Researcher: How can a helical minibinder cover a site where hydrophobic side chains lie among charged groups and exposed backbone that needs hydrogen-bond partners? That is the problem posed by this bacterial thiamine-binding protein domain-containing protein.

The target sequence: MKVIVDFCLVPIGVGVSVSKYIAECEKILAEAGLKTQLHAYGTNIEGDWEDVFKAIQRCHERVHEMGAPRISSTIRLGTRTDREQTMEDKVRSVQEKLQVT

The starting binder, 78 residues long: SMSPEEAAREREEVVELKEATYRLAAEGGSAEELERWARRARRLIREVQSPEARRYVRQFYRVLAEELEEVRAREAAS

Computed backbone of the complex, before any changes:
Amino acid sequence: MKVIVDFCLVPIGVGVSVSKYIAECEKILAEAGLKTQLHAYGTNIEGDWEDVFKAIQRCHERVHEMGAPRISSTIRLGTRTDREQTMEDKVRSVQEKLQVT
Amino acid sequence: SMSPEEAAREREEVVELKEATYRLAAEGGSAEELERWARRARRLIREVQSPEARRYVRQFYRVLAEELEEVRAREAAS
Repeated sequence: MKVIVDFCLVPIGVGVSVSKYIAECEKILAEAGLKTQLHAYGTNIEGDWEDVFKAIQRCHERVHEMGAPRISSTIRLGTRTDREQTMEDKVRSVQEKLQVT
Repeated sequence: SMSPEEAAREREEVVELKEATYRLAAEGGSAEELERWARRARRLIREVQSPEARRYVRQFYRVLAEELEEVRAREAAS
């Protein structure tokens, strides 16, 4: 089953800038072959349900391994079975709905 | 609905909060600084129009509030 996820991960208590932790997460998502799109608040991820959630779990495991004692994440997901939809189609559809006369 | 100018202002405020939250969560901050940003987050929960923005602001508020409690607990114990 394909899923589109909006994902934001916050490392807590690392004592240094978060940039290297975020970069490792981006690398994990890319190496998993997941389609990603960065936006202002987080990252949209598209892929098979199991692959997406396994990659998110790997992000948490890796960031903890790198020394973060705590992590806060937000995940919003959507699925559909009535037609094909891509991340790009979903963003375009929302933009069209937000366009007001 | 939200004008382009309103949407841009909302985005800027949420991104500023995100950057502050990431920094304070990762590197720590004083109780005063955490309180200031937590109050700003609470205001934004009420003011943002986008449900997506509100979801993120709520996450950032929770992180800031939890860190504030940690700092206050340490200060009370000393």

Modeller: All structures and binding effects here are inferred by computation, not measured. The binder lays helices 1 and 3 across the target's strands and neighbouring loops. Each trial modifies the best design so far and is compared with it.

Researcher: What does p.Val15Phe + p.Tyr22His + p.Ala26Glu do in helix 1?

Modeller: Computed binding goes down sharply. Originally, binder Val15 touches target Tyr41, Tyr22 sits against the target's Cys8, Val10, Pro11, Val18 and Ile22, and Ala26 makes backbone hydrogen bonds to target Val14 and Gly15. The variant has no reliable placement, but polar histidine may suit that hydrophobic patch poorly.

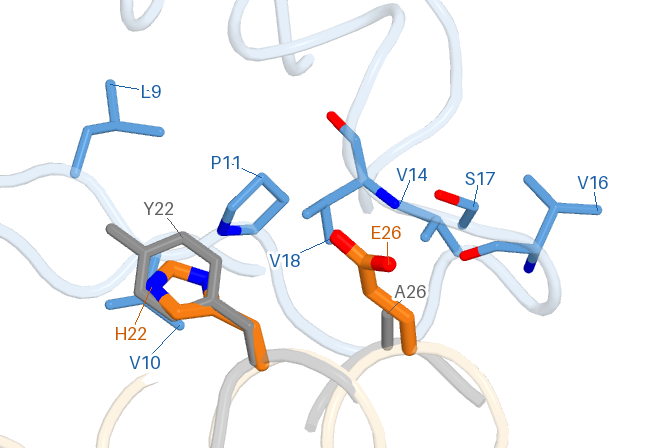
Substitutions p.Tyr22His + p.Ala26Glu, overlaid on the earlier pose, with old side chains gray, new ones orange and target residues including Val10, Pro11 and Val18 blue. These views use one predicted model apiece and draw its polar contacts as dashes; some don't hold up in repeat predictions, and the text doesn't count them.

Researcher: And p.Val14Trp + p.Lys18Val + p.Tyr22Ile, in the same helix?

Modeller: The modelled interaction gets much weaker. Binder Val14 and Lys18 normally lean on target Tyr41, and the lysine hydrogen-bonds to the backbone of target Ala40 and Tyr41. The new contacts are uncertain; losing the lysine's amino group or the ring at binder position 22 could matter.

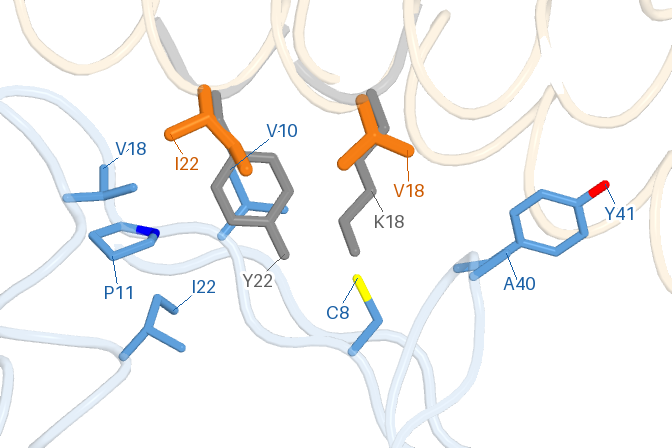
Substitutions p.Lys18Val + p.Tyr22Ile, superimposed on the earlier pose near target Val10, Ala40 and Tyr41.

Researcher: What about p.Val14Met + p.Lys18Leu + p.Gln59Lys?

Modeller: Computed binding falls steeply, leaving no dependable pose. In helix 3, binder Gln59 had hydrogen-bonded to target Thr74 and the Ser72 backbone. Lysine cannot accept hydrogen bonds as glutamine does, and the binder's Leu18 side chain cannot donate any, so lost polar pairing is a plausible cause.

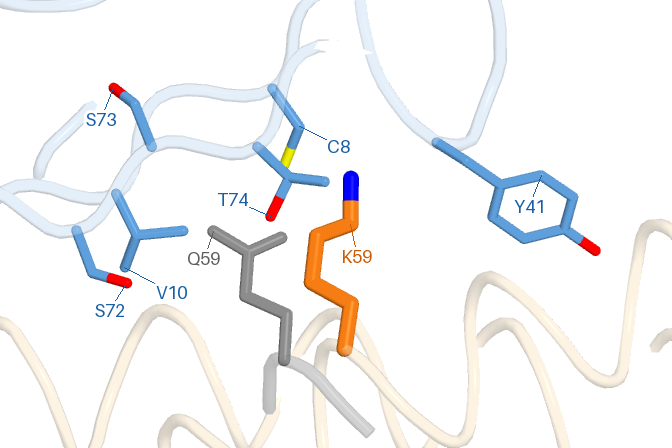
Substitution p.Gln59Lys beside target Ser72, Ser73 and Thr74.

Researcher: How does p.Ala25Met + p.Ala26Val + p.Ala53Phe fare?

Modeller: The modelled interaction becomes far weaker. Binder Ala25 touches target Ile12 and pairs backbone to backbone with Gly13, while binder Ala53, in helix 3, meets target Tyr41. Larger side chains may crowd these close approaches, though the variant cannot be placed with confidence.

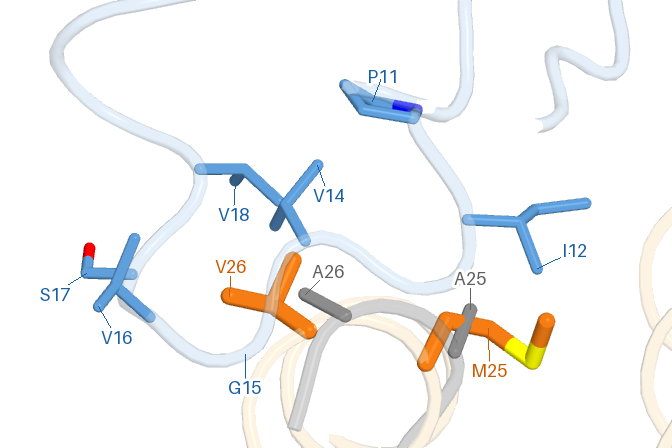
Substitutions p.Ala25Met + p.Ala26Val, laid over the earlier pose by target Ile12, Val14 and Gly15.

Researcher: What follows from p.Glu10Ile + p.Val14Leu + p.Glu52Gly?

Modeller: A large drop in computed binding. Binder Glu10 only grazed target Tyr41, which binder Val14 contacted, and binder Glu52 lay near the like-charged target Asp6. Removing that repulsion might help, but glycine may destabilize helix 3. No trustworthy pose settles the cause.

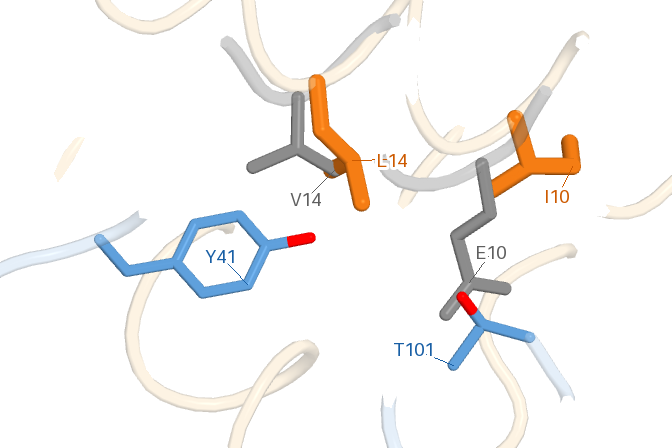
Substitutions p.Glu10Ile + p.Val14Leu with target Tyr41 and Thr101.

Researcher: And p.Ala26Met + p.Ala53Met?

Modeller: Computed binding again goes far down, without a credible arrangement. Even flexible methionine may be too bulky where one alanine met the target's Val14 and Gly15 backbone, or where the other met its Tyr41.

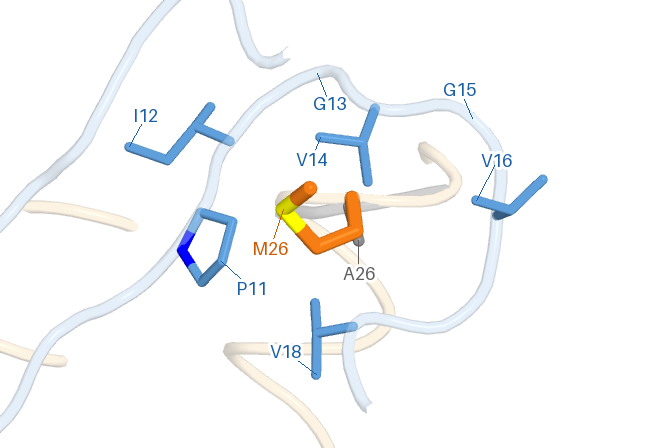
Substitution p.Ala26Met, overlaid on the earlier pose beside target Gly13, Val14 and Gly15.

Researcher: What happens with p.Ala26Gly + p.Arg55Phe + p.Ser78Gln?

Modeller: Computed binding is essentially unchanged. Binder Gly26 keeps the backbone bonds. In helix 3, Phe55 lies against target Thr74, Ile75 and Arg76, giving up arginine's salt bridge to target Asp6 but also its repulsion from Arg76. Binder Tyr56 loses target Asp6, and binder Tyr22 loses target Pro11, so gains and losses may cancel. The binder's terminal residue 78 makes no lasting contact either way. The starting design remains the best design so far.

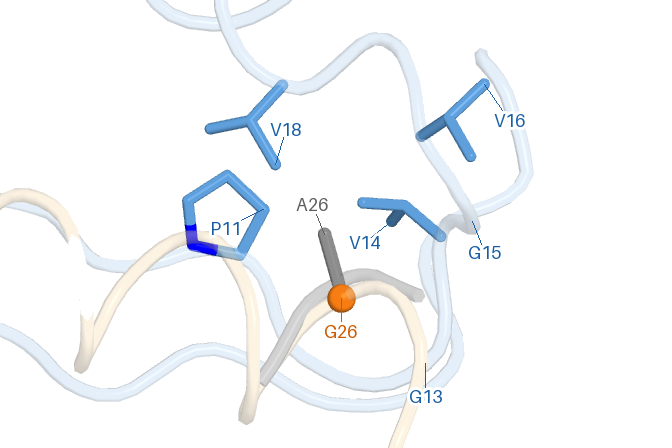
Substitution p.Ala26Gly near target Gly13, Val14 and Gly15.

Researcher: What about p.Ala53Leu + p.Tyr56Met + p.Gln59Ser, all in helix 3?

Modeller: The modelled interaction weakens greatly. Binder Tyr56 had hydrogen-bonded to target Asp6 and covered target Cys8, His39 and Tyr41. Methionine lacks that donor and ring, and serine may fall short of target Thr74, but the variant's geometry is unresolved.

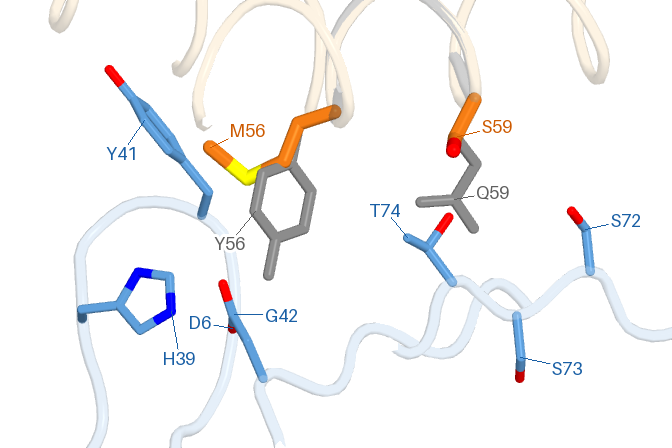
Substitutions p.Tyr56Met + p.Gln59Ser, superimposed on the earlier pose with target Asp6, His39 and Thr74.

Researcher: And p.Arg11Met + p.Val15Trp + p.Val63Thr?

Modeller: Computed binding drops heavily. Binder Arg11 had rested on target Ala40 and Tyr41, with binder Val15 also against that ring; binder Val63 only brushed target Ile12 and Ser72. Tryptophan may overfill its space, although no reliable pose shows this.

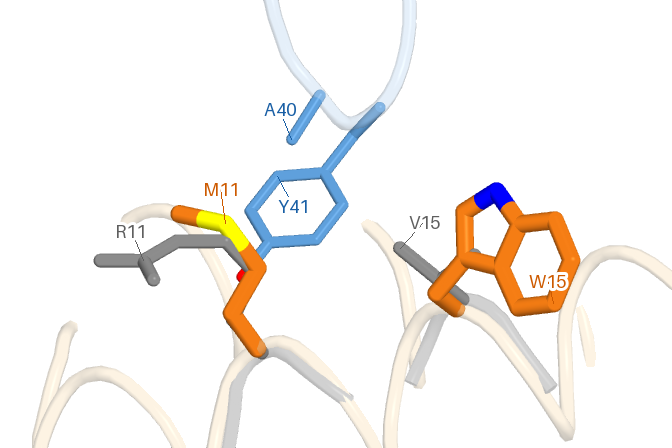
Substitutions p.Arg11Met + p.Val15Trp beside target Ala40 and Tyr41.

Researcher: How does p.Tyr22Phe + p.Ala26Gly fare?

Modeller: The modelled interaction gets stronger, and both substitutions carry forward. Binder Phe22 gives up tyrosine's hydrogen bond to the target Leu9 backbone, but nestles against Leu9 and the same hydrophobic patch. Binder Gly26 retains its backbone bonds, and binder Glu27 gains contact with target Ser17. A less polar ring and a smaller neighbour may seat better together; neither is tested alone.

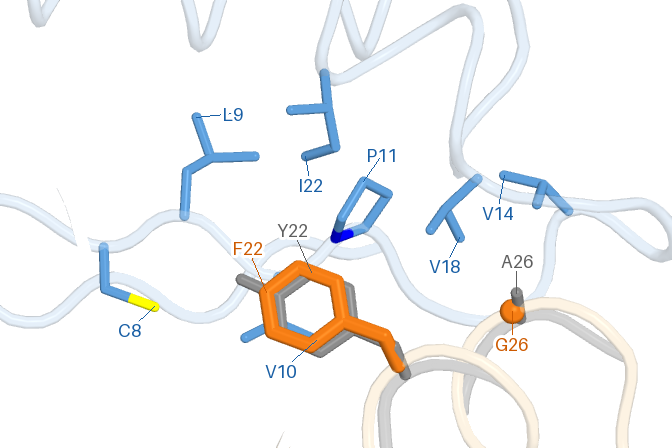
Substitutions p.Tyr22Phe + p.Ala26Gly among target Leu9, Val10, Val14 and Ile22.

Researcher: From there, what does p.Arg55Phe + p.Tyr56Trp + p.Val71Ala do?

Modeller: Computed binding goes up, making this the best design so far. Binder Phe55 replaces a positive charge beside target Arg76 with a ring touching both Arg76 and Thr74. Binder Trp56 keeps the hydrogen bond to target Asp6 and reaches Thr74 in place of Gly42. Binder position 71 stays out of steady contact.

Elsewhere, binder Glu52 gains a salt bridge to target Arg76, and binder Val63 meets target Val10, while binder Lys18 and Ala53 lose some contact with target Tyr41. Reduced repulsion and broader aromatic coverage may explain the gain, though Phe55 also appears in the earlier neutral trial.

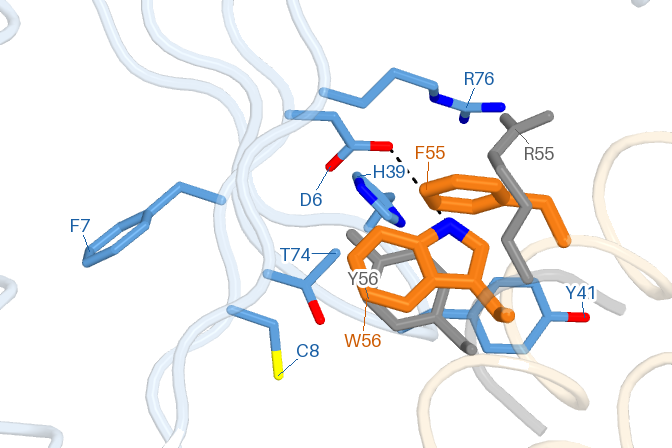
Substitutions p.Arg55Phe + p.Tyr56Trp with target Asp6, Tyr41, Thr74 and Arg76.

Researcher: And p.Lys18Trp + p.Phe60Trp + p.Glu67Met?

Modeller: The modelled interaction gets far weaker. Binder Trp18 loses lysine's bond to the target Ala40 backbone and scarcely reaches Tyr41. Binder Met67 loses the salt bridge to target Arg70, though binder Glu70 picks one up. Binder Trp60 meets target Cys8 and Tyr41 more fully than phenylalanine did, apparently without offsetting the losses.

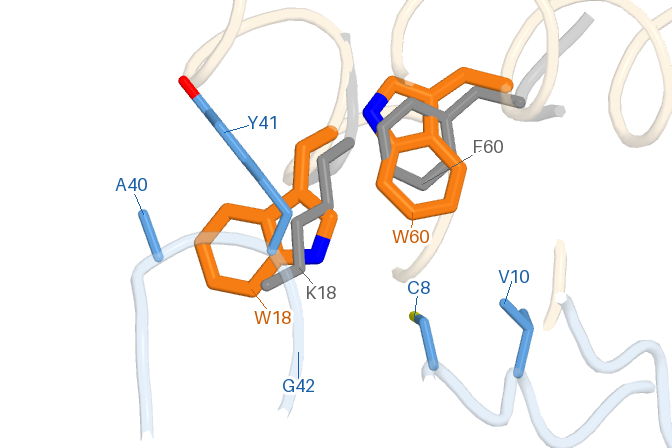
Substitutions p.Lys18Trp + p.Phe60Trp near target Cys8, Ala40 and Tyr41.

Researcher: What comes of p.Lys18Glu + p.Phe22Leu + p.Glu67Tyr?

Modeller: Computed binding goes down drastically, with no convincing placement. The binder gives up its donor to the target Ala40 backbone, its ring on the hydrophobic patch and a charge partner for target Arg70. Any of these could contribute.

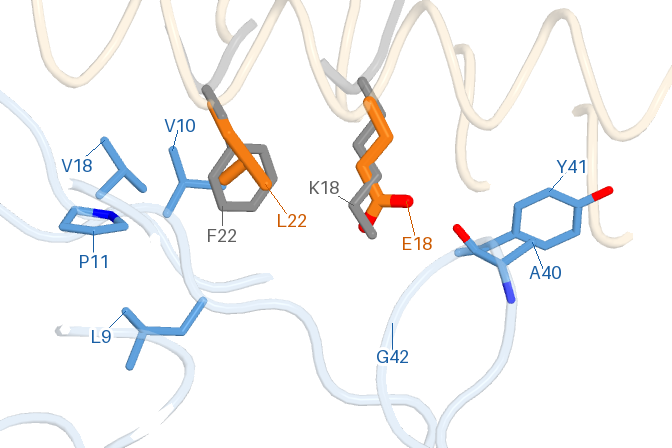
Substitutions p.Lys18Glu + p.Phe22Leu beside target Val10, Val18, Ala40 and Tyr41.

Researcher: What about p.Phe22Trp + p.Phe60Tyr?

Modeller: The modelled interaction is much weaker. Despite its size, binder Trp22 loses phenylalanine's contacts with target Leu9 and Pro11, suggesting a poorer shape match. Binder Tyr60 adds a hydrogen bond to the target Tyr41 backbone, but burying its hydroxyl may cost more than that returns.

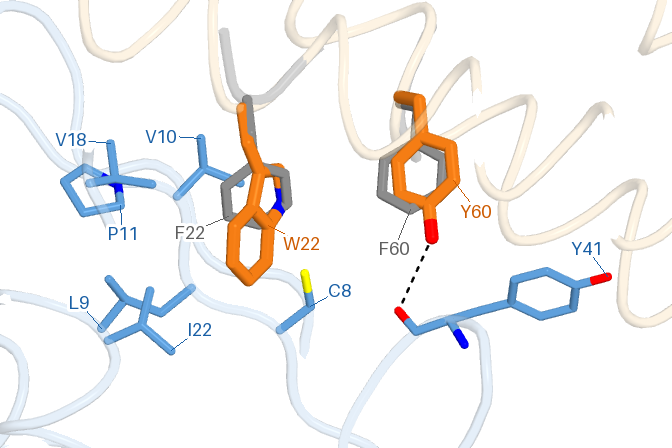
Substitutions p.Phe22Trp + p.Phe60Tyr with target Leu9, Pro11 and Tyr41.

Researcher: And p.Glu52Thr + p.Phe55Val + p.Glu67Lys?

Modeller: Computed binding falls a long way. Binder Thr52 trades a salt bridge with target Arg76 for a hydrogen bond, binder Val55 only skims target Thr74, and binder Lys67 loses the bridge to target Arg70. Binder Gln59 gains bonds to the target backbone, but poorer charge matching and coverage probably outweigh them.

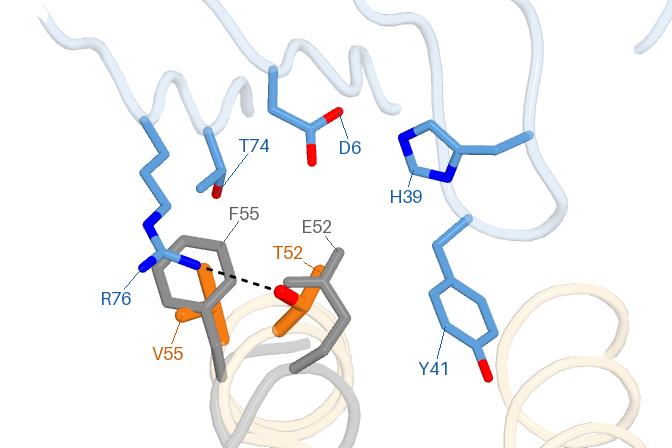
Substitutions p.Glu52Thr + p.Phe55Val near target Asp6, Thr74 and Arg76.

Researcher: What does p.Ser30Thr + p.Gln59Glu + p.Glu67Leu do?

Modeller: Computed binding goes up, and all three are kept. Binder Glu59 hydrogen-bonds to target Thr74, which glutamine merely touched in the preceding best design, and binder Arg62 gains hydrogen bonds to target Ser72 and Thr74. Binder Leu67 just grazes target Ile12, while binder Glu70 takes over the bridge to target Arg70. The binder's loop position 30 has no persistent contact before or after. The rearranged polar network may account for the gain.

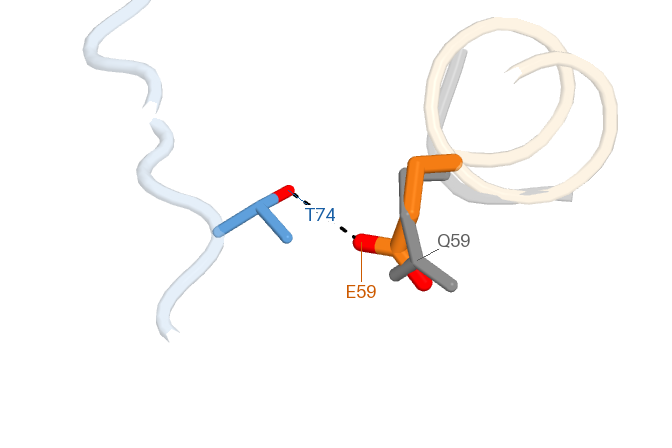
Substitution p.Gln59Glu beside target Thr74.

Researcher: How does p.Gly26Ser + p.Phe60Tyr + p.Glu66Asp fare?

Modeller: The modelled interaction gets weaker, so these are left behind. Binder Ser26 and Tyr60 add hydrogen bonds to the backbone of target Val16 and Tyr41, respectively. However, the binder's shorter Asp66 loses the bridge to target Arg70, its Phe22 loses target Pro11 and Ile22, and its Ala25 loses target Ile12. The extra bonds seem not to repay those losses.

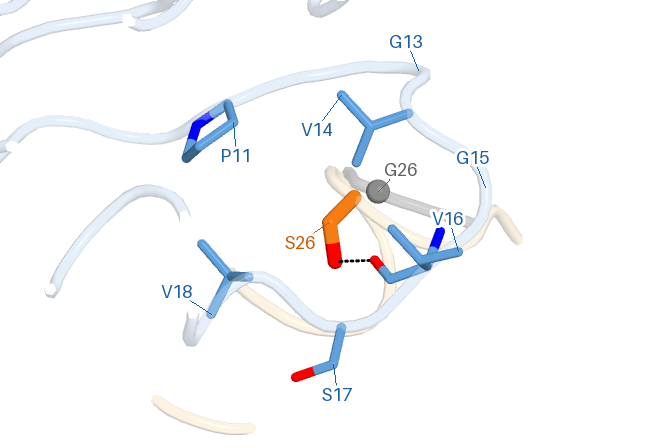
Substitution p.Gly26Ser by target Val14, Gly15 and Val16.

Researcher: Which design is best overall?

Modeller: The one carrying p.Tyr22Phe + p.Ala26Gly + p.Ser30Thr + p.Arg55Phe + p.Tyr56Trp + p.Gln59Glu + p.Glu67Leu + p.Val71Ala. Its modelled interaction is far stronger than the starting design's, and its interface is confidently predicted.

Its sequence: SMSPEEAAREREEVVELKEATFRLAGEGGTAEELERWARRARRLIREVQSPEARFWVREFYRVLAELLEEARAREAAS

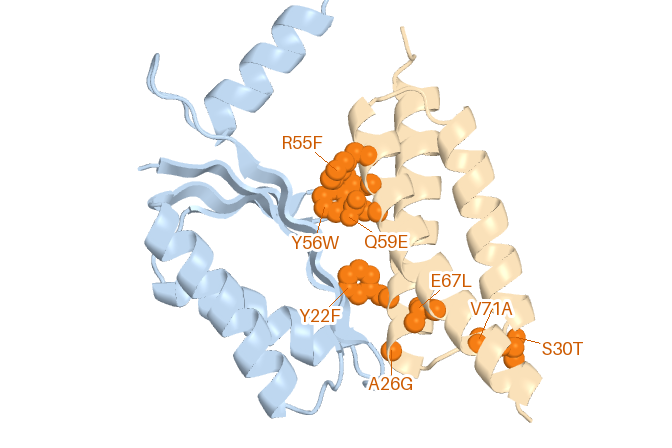
The final complex, with the target pale blue, the binder pale orange and side chains that differ from the start as orange spheres.

Researcher: What does this target want from a binder?

Modeller: The substitutions come in groups, so individual preferences are inferences. On binder helix 1, the predictions favor phenylalanine at 22 for the hydrophobic patch, small Ala25 and Gly26 against the target's loop backbone, Lys18 as a donor to target Ala40, and compact valines at 14 and 15 beside target Tyr41.

On helix 3, they favor Phe55 against target Arg76, Trp56 as an aromatic donor to target Asp6, and Glu59 with Arg62 bonding to the target's strand around Thr74. Glutamates at binder positions 52, 66 and 70 pair with the target's arginines.

They disfavor combinations that put bulk at binder positions 14, 15, 25, 26 or 53, replace Lys18, enlarge Phe60, swap the six-membered ring at 22 for another shape, or give up salt bridges without replacement.